Reshaping a two-helix minibinder against a DUF1465 protein

The target, a DUF1465 family protein from Erythrobacteraceae: MIASTAISQQIVEELYAEALLLADEARTAFDLSDAQDPVLEANEVRIAMSIEGLRTTTRVMNSLAWLLNQRAYFSGELSHEQLKKHGTLGEERPSDPRNMARLPLKVRSLIRDTERLHGRVARLDREQRSRDAANDDPVGSLQGRIADAFGAA

The starting binder, 67 residues long: MSRLIRLLDALEEAYEEFLAAEADATERFHRTGPGLSDDDLEAVRRELRTLFSAFSSRMAAILAELR

Structure prediction before any mutation:
Amino acid sequence: MIASTAISQQIVEELYAEALLLADEARTAFDLSDAQDPVLEANEVRIAMSIEGLRTTTRVMNSLAWLLNQRAYFSGELSHEQLKKHGTLGEERPSDPRNMARLPLKVRSLIRDTERLHGRVARLDREQRSRDAANDDPVGSLQGRIADAFGAA
Amino acid sequence: MSRLIRLLDALEEAYEEFLAAEADATERFHRTGPGLSDDDLEAVRRELRTLFSAFSSRMAAILAELR
Repeated sequence: MIASTAISQQIVEELYAEALLLADEARTAFDLSDAQDPVLEANEVRIAMSIEGLRTTTRVMNSLAWLLNQRAYFSGELSHEQLKKHGTLGEERPSDPRNMARLPLKVRSLIRDTERLHGRVARLDREQRSRDAANDDPVGSLQGRIADAFGAA
Repeated sequence: MSRLIRLLDALEEAYEEFLAAEADATERFHRTGPGLSDDDLEAVRRELRTLFSAFSSRMAAILAELR
């Protein structure tokens, strides 16, 4: 029916709204945990909470930056060249299972939600980058896709 | 337009800075591993808390601009 070669604006808006909510939830959850918890006294638990809090917030901001760039492109505030320059999804560090095992269920659930969000954004980013590569160098892009299909086994 | 680009740059700088800081802190914590004294663990915790506080403040400012 619709053969959009570009990322759906509706999907980006939905993910952006989710990213804003998760960013707020992460900031609140990790501020409160650090500020009020002498009772979970083991330093290893508090350090795990802090590390995962930093990773979670960074992960959401990584996603938010990508989504904001896409929204700016849709609105005409960024050119395609500016989007290519600014819009690459950066590195993120996944949650560490040993840290996660030390955390309350509610906190683990929040972290998982941010990882799910980031995974969805990463899929869109890969699709965008694959499309851009094809446009820039159709022959080289075909060679790269063939290599990926055969070399990654 | 110009305001949006500055906001995007601020967001990218914040996340890159925090990613690097977290990775460094995590490496120090895991490299020294099980043998850290209580004083060493407290120092790591205090450093992480200071870093998160700065990050939380900057994140709040960015979120306010986006709303």

The site is mostly helical, with nonpolar target residues such as Ile47, Leu54, Met61 and Leu68 flanked by charged ones such as Arg46, Arg55, Glu77 and Arg93. All structures and outcomes here come from computation, not experiment. Each mutant is built on the running best and compared with it. Swapped residues belong to the binder, and the partners they touch belong to the target.

1. Q: What does Leu19Asn/Phe29Ile do? Leu19 rests against the target's Thr58 and Arg93, and Phe29 against Ile47.

A: The pair is predicted to be tolerated, but the start remains the running best. Asn19 keeps both partners, while Ile29 only grazes Ile47 and Ile51. Neither original side chain seems essential.

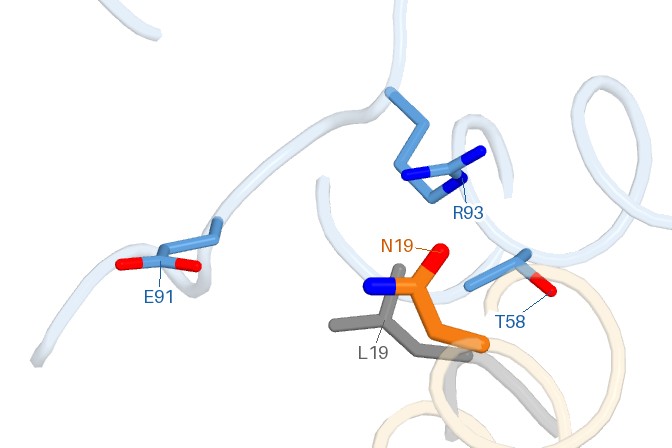
Leu19Asn beside the target's Thr58, Glu91 and Arg93, with the old side chain gray, the new one orange and target residues blue. Dashes in these pictures mark polar contacts in a single prediction; the discussion ignores those that don't recur across predictions.

2. Q: How about Leu19Ser/Glu22Gln? Leu19 meets Thr58 and Arg93, while Glu22 touches Leu54 and forms salt bridges with Arg55 and Arg93.

A: This mutant underperforms in silico. Ser19 hardly reaches Arg93, and neutral Gln22 trades the salt bridges for a hydrogen bond to Arg55's backbone. Lost charge pairing is a likely cause, though the shorter residue 19 may contribute.

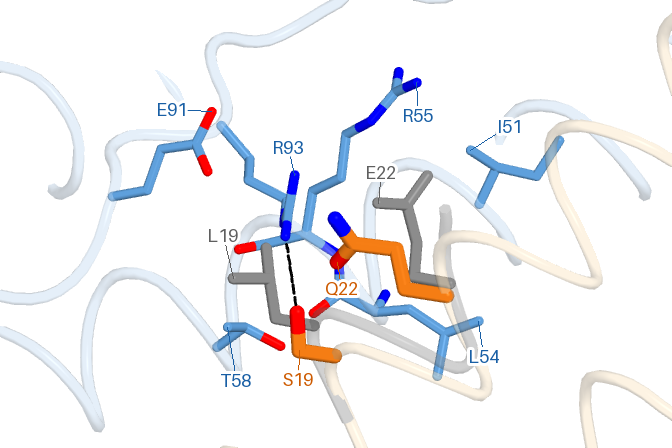
Leu19Ser and Glu22Gln near the target's Leu54, Arg55, Thr58 and Arg93.

3. Q: What happens with Ser56Pro? Ser56, in the binder's second helix, touches Arg27 and hydrogen-bonds to Asp31.

A: It is predicted to destabilize the complex. Pro56 touches Asp31 without the hydrogen bond. Lacking a backbone NH, proline probably also disturbs the helix.

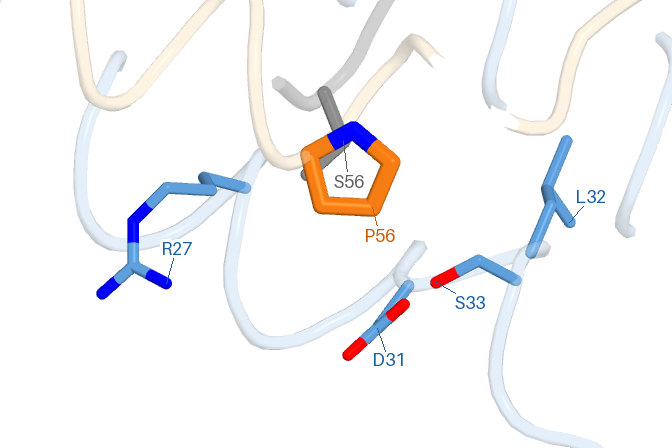
Ser56Pro near the target's Arg27 and Asp31.

4. Q: And Leu4Ile/Arg49Glu? Leu4 lies against Leu68, Ala72 and Glu77, and Arg49 against Asp34.

A: The pair is predicted to stabilize the complex greatly and becomes the running best. Ile4 keeps Leu68 and Glu77, and Glu49 forms a salt bridge with Arg46. The acid plausibly offsets repulsion between that target arginine and the binder's Arg45, although neither swap is tested alone.

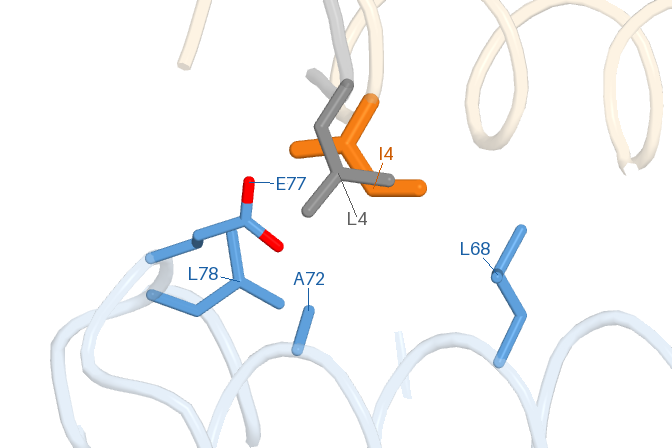
Leu4Ile among the target's Leu68, Ala72, Glu77 and Leu78.

5. Q: What comes of Ile5Ala/Thr26Val? Ile5 covers Leu78, while Thr26 brushes Ile51, Arg55 and Arg93.

A: In silico, it underperforms by a wide margin. Val26 settles against Ile51, but Ala5 has no lasting partner. Uncovering the greasy Leu78 may be the cost.

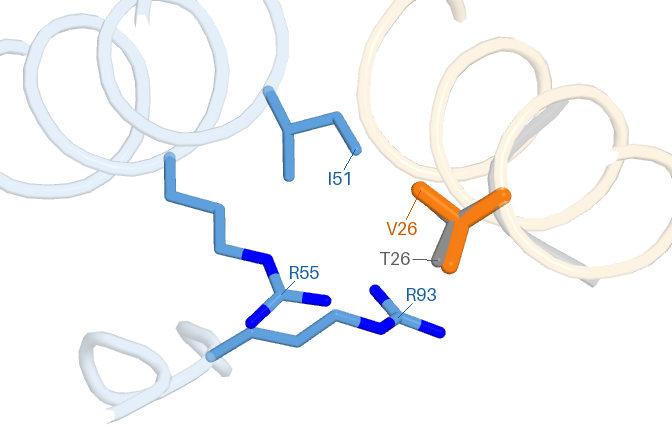
Thr26Val near the target's Ile51, Arg55 and Arg93.

6. Q: What about Tyr15Trp/Leu19Gln/Glu22Tyr/Glu49Pro? Tyr15 touches Thr58, Asn62 and Gly90 and hydrogen-bonds to Glu91's backbone. Leu19 meets Thr58 and Arg93, Glu22 pairs with Arg55 and Arg93, and Glu49 with Arg46.

A: The set is predicted to be severely damaging. The binder cannot be placed reliably, so its contacts are unknown. Removing both acids and putting proline in a helix are plausible causes.

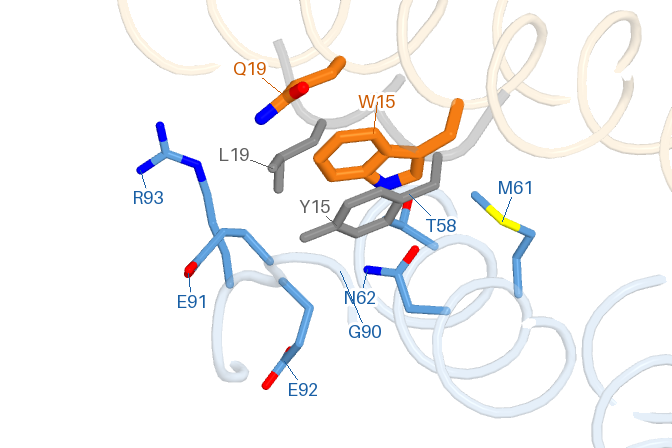
Tyr15Trp and Leu19Gln near the target's Thr58, Asn62, Glu91 and Arg93.

7. Q: How does Ser56Tyr fare? In the running best, Ser56 only skims Arg27.

A: It is predicted to destabilize the complex sharply. Tyr56 leans on Arg27 and hydrogen-bonds to it, yet the binder's distant Glu12 loses the target's His86. The bulky ring may shift the whole binder.

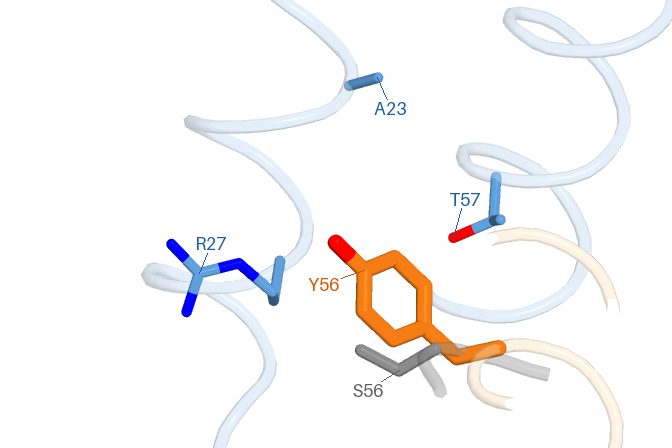
Ser56Tyr near the target's Ala23, Arg27 and Thr57.

8. Q: What does Leu41Lys change? Leu41 sits against Asn43.

A: The predicted effect is neutral, and the swap is not kept. Lys41 retains Asn43 and adds a salt bridge with Glu44. At this edge of the site, water may compete too well for the pairing to matter.

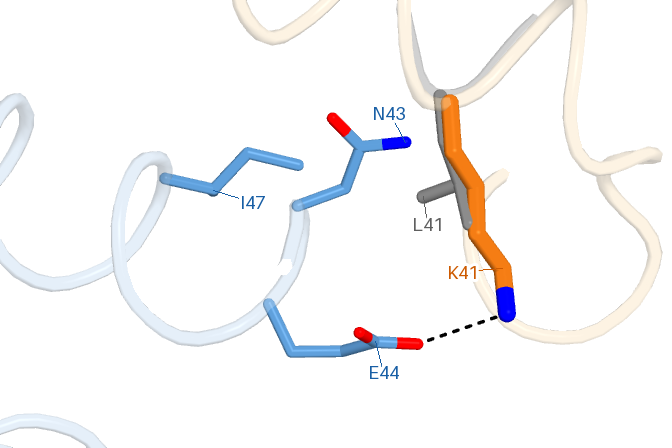
Leu41Lys beside the target's Asn43, Glu44 and Ile47.

9. Q: What follows from Glu27Asp? Glu27, on the first helix, has no consistent target partner.

A: The swap is predicted to be advantageous and joins the running best. Asp27 forms a salt bridge with Arg93. Since the charge is unchanged, the shorter side chain probably positions it better.

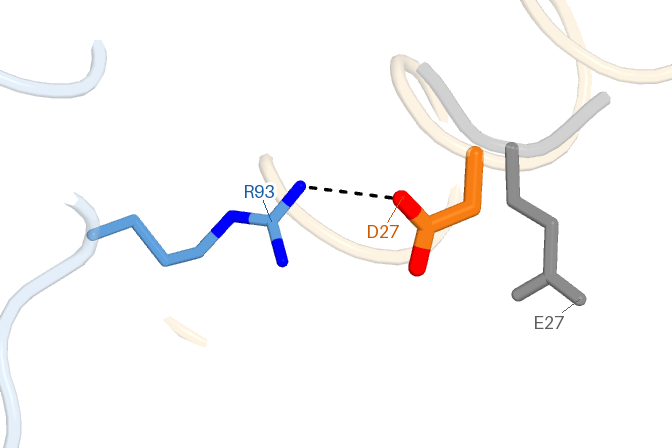
Glu27Asp beside the target's Arg93.

10. Q: How about Leu66Phe? Leu66, near the binder's C-terminus, lies against Leu64 and Leu68.

A: It is predicted to be highly damaging. Phe66 keeps both partners, but the binder's Ile4 and Leu8 lose Leu68, and Ile4 also loses Glu77. The ring seems to crowd the first helix away.

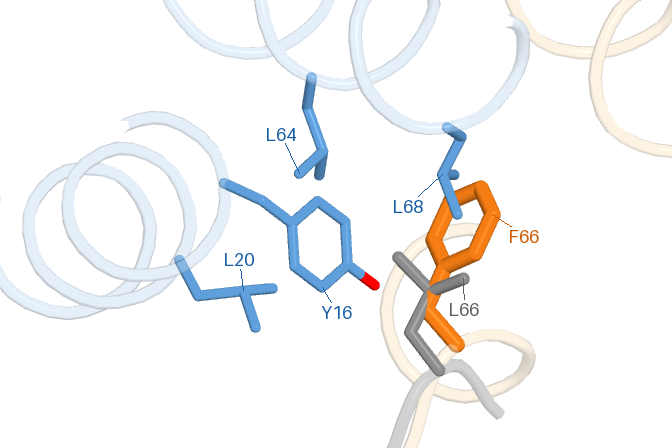
Leu66Phe among the target's Tyr16, Leu20, Leu64 and Leu68.

11. Q: What happens with Leu8Arg/Leu11Val/Leu48Phe/Phe52Leu? Leu8 touches Leu68, Asn69 and Leu78, and Leu11 touches Met61, Leu64, Ala65 and Leu68. Leu48 meets Ile47 and Ile51, and Phe52 meets Phe30, Gly53 and Leu54.

A: This mutant outperforms in silico and becomes the running best. Arg8 hydrogen-bonds to Asn69, Val11 keeps its partners, Phe48 extends to Ser50 and Leu54, and Leu52 adds Ser50. Moving the ring to position 48 may cover this nonpolar stretch better, but the credit belongs to the set.

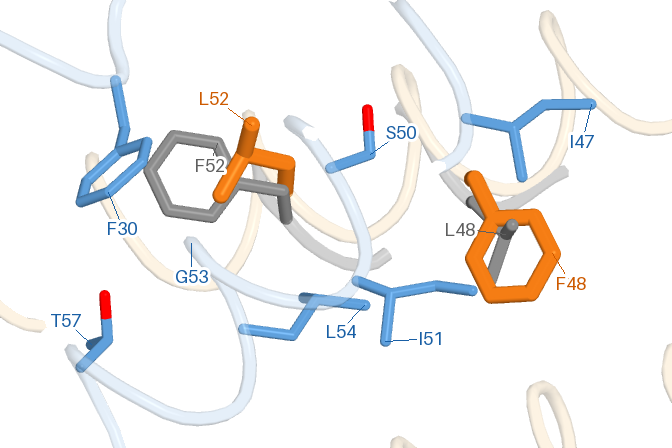
Leu48Phe and Phe52Leu near the target's Phe30, Ile47, Ser50, Ile51 and Leu54.

12. Q: And Phe29Trp/Glu42Asp/Leu52Lys/Phe55Leu? Phe29 touches Ile47, and Glu42 grazes Asn43. Leu52 meets Phe30, Ser50, Gly53 and Leu54, and Phe55 meets Leu54 and Thr57.

A: These swaps are predicted to be tolerated, and the running best stands. Trp29 and Asp42 keep their partners, and Leu55 adds Met61. Lys52 gives up Gly53 and Leu54 but bonds with Asp34 and Phe30's backbone, perhaps an even trade.

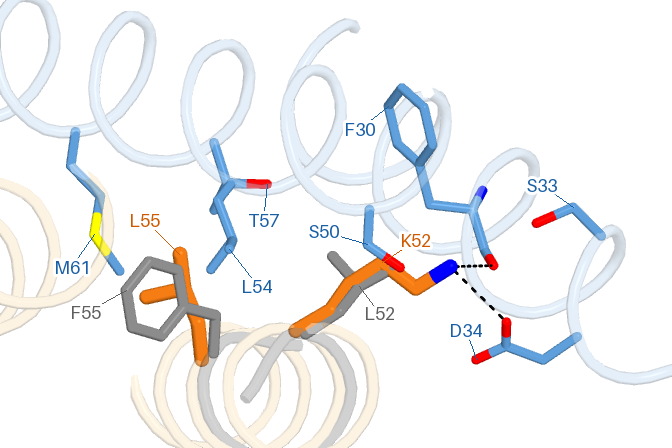
Leu52Lys and Phe55Leu near the target's Phe30, Asp34, Leu54 and Met61.

13. Q: What does Ile5Val/Thr26Val/Arg45Ala/Ala60Gly do? Ile5 touches Leu78, Thr26 touches Ile51, and Ala60 touches Arg27. Arg45 hydrogen-bonds to Asn43 and lies against Arg46 and Ile47.

A: It performs about level in silico and is set aside. Val5 and Val26 keep their partners, Gly60 nearly loses Arg27, and Ala45 sheds both the hydrogen bond and the repulsion from Arg46. Seeing Thr26Val tolerated here points to Ile5Ala as the likelier problem in mutant 5.

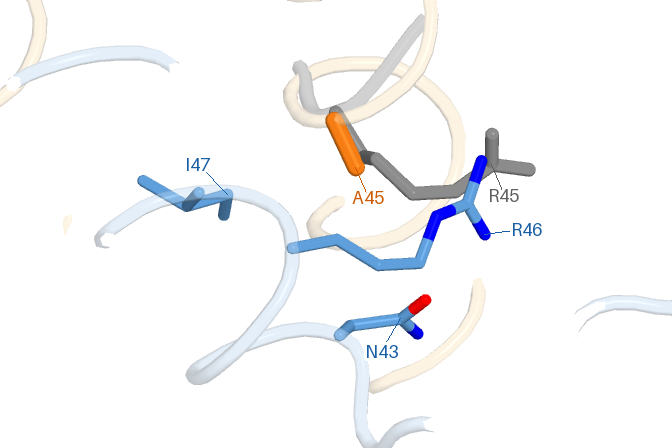
Arg45Ala beside the target's Asn43, Arg46 and Ile47.

14. Q: What comes of Leu7Lys/Glu42Ser/Leu52Pro/Phe55His? Leu7 brushes Leu68, and Glu42 brushes Asn43. Leu52 spans Phe30, Ser50, Gly53 and Leu54, while Phe55 covers Leu54 and Thr57.

A: A large destabilization of the complex is predicted. Ser42 hydrogen-bonds to Asn43, but Pro52 loses Phe30 and Gly53, His55 loses Thr57, and the binder's Tyr15 leaves the target's Gly90 and Glu91. The mid-helix proline is a suspect, as is polar histidine against Leu54.

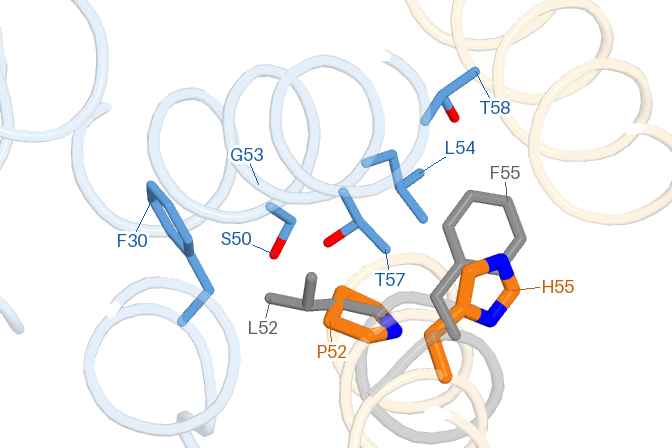
Leu52Pro and Phe55His near the target's Phe30, Ser50, Leu54 and Thr57.

15. Q: How does Thr26Ala/Leu41Val fare? Thr26 rests on Ile51, and Leu41 now reaches Asn43, Glu44 and Ile47.

A: The pair underperforms in silico. Ala26 loses Ile51, Val41 keeps only Asn43, and the salt bridge from the binder's Asp27 to Arg93 disappears. The smaller side chains probably leave both target isoleucines less covered.

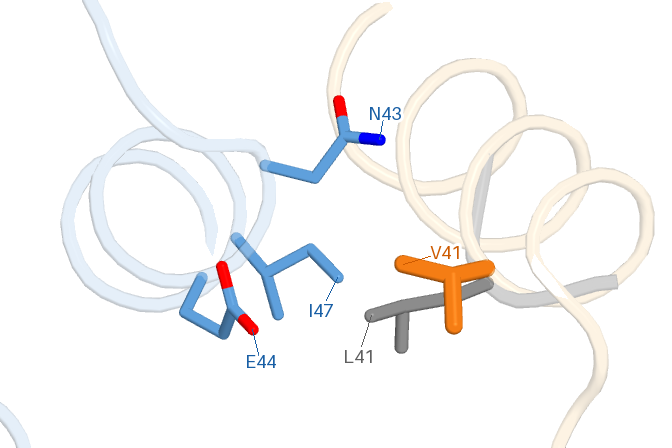
Leu41Val near the target's Asn43, Glu44 and Ile47.

16. Q: What about Arg8Ser/Leu19Lys/Ile62Val/Leu63Arg? Arg8 touches Leu68 and hydrogen-bonds to Asn69. Leu19 meets Thr58 and Arg93, Ile62 meets Met61, and Leu63 meets Ala23.

A: The combination is predicted to be very damaging. Ser8 keeps the hydrogen bond but loses Leu68, Val62 retains Met61, and Arg63 exchanges Ala23 for a salt bridge with Asp24. Lys19 only grazes Glu91, perhaps repelled by Arg93. Lost packing likely outweighs the new charge pair.

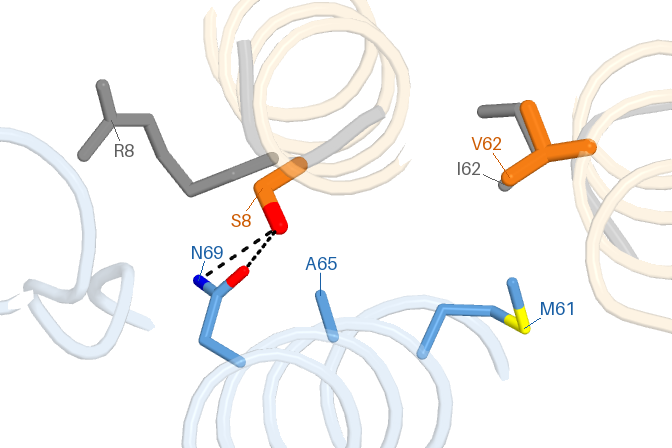
Arg8Ser and Ile62Val near the target's Met61, Ala65 and Asn69, with the old binder laid onto the new pose.

The best design overall is mutant 11, carrying Leu4Ile/Leu8Arg/Leu11Val/Glu27Asp/Leu48Phe/Arg49Glu/Phe52Leu. It far outperforms the start in silico, with a confidently predicted interface.

Its sequence: MSRIIRLRDAVEEAYEEFLAAEADATDRFHRTGPGLSDDDLEAVRREFETLLSAFSSRMAAILAELR

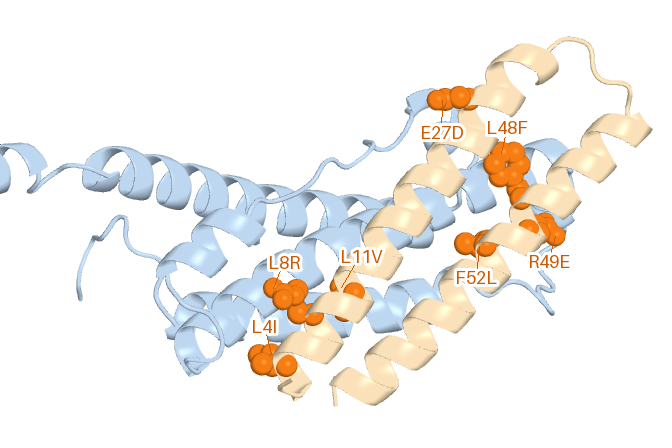
The whole final complex, target pale blue and binder pale orange, with side chains that differ from the start as orange spheres.

So what does this target want? The predictions favor nonpolar side chains at binder positions 4, 5, 11, 48, 55 and 66, covering the target's surface from Ile47 to Leu78. They favor acids at 22, 27 and 49, facing the target's Arg55, Arg93 and Arg46. In the best model, the binder's Tyr15 bonds to the target's Glu91 backbone, and its Arg8 both covers Leu68 and bonds to Asn69. Positions 29, 42 and 45 look flexible, and 41 and 52 accept lysine near a target acid.

The predictions disfavor proline in the second helix and large rings at 56 or 66. With less certainty, because these swaps come in groups, they also disfavor alanine at 5 or 26 and serine or lysine at 19.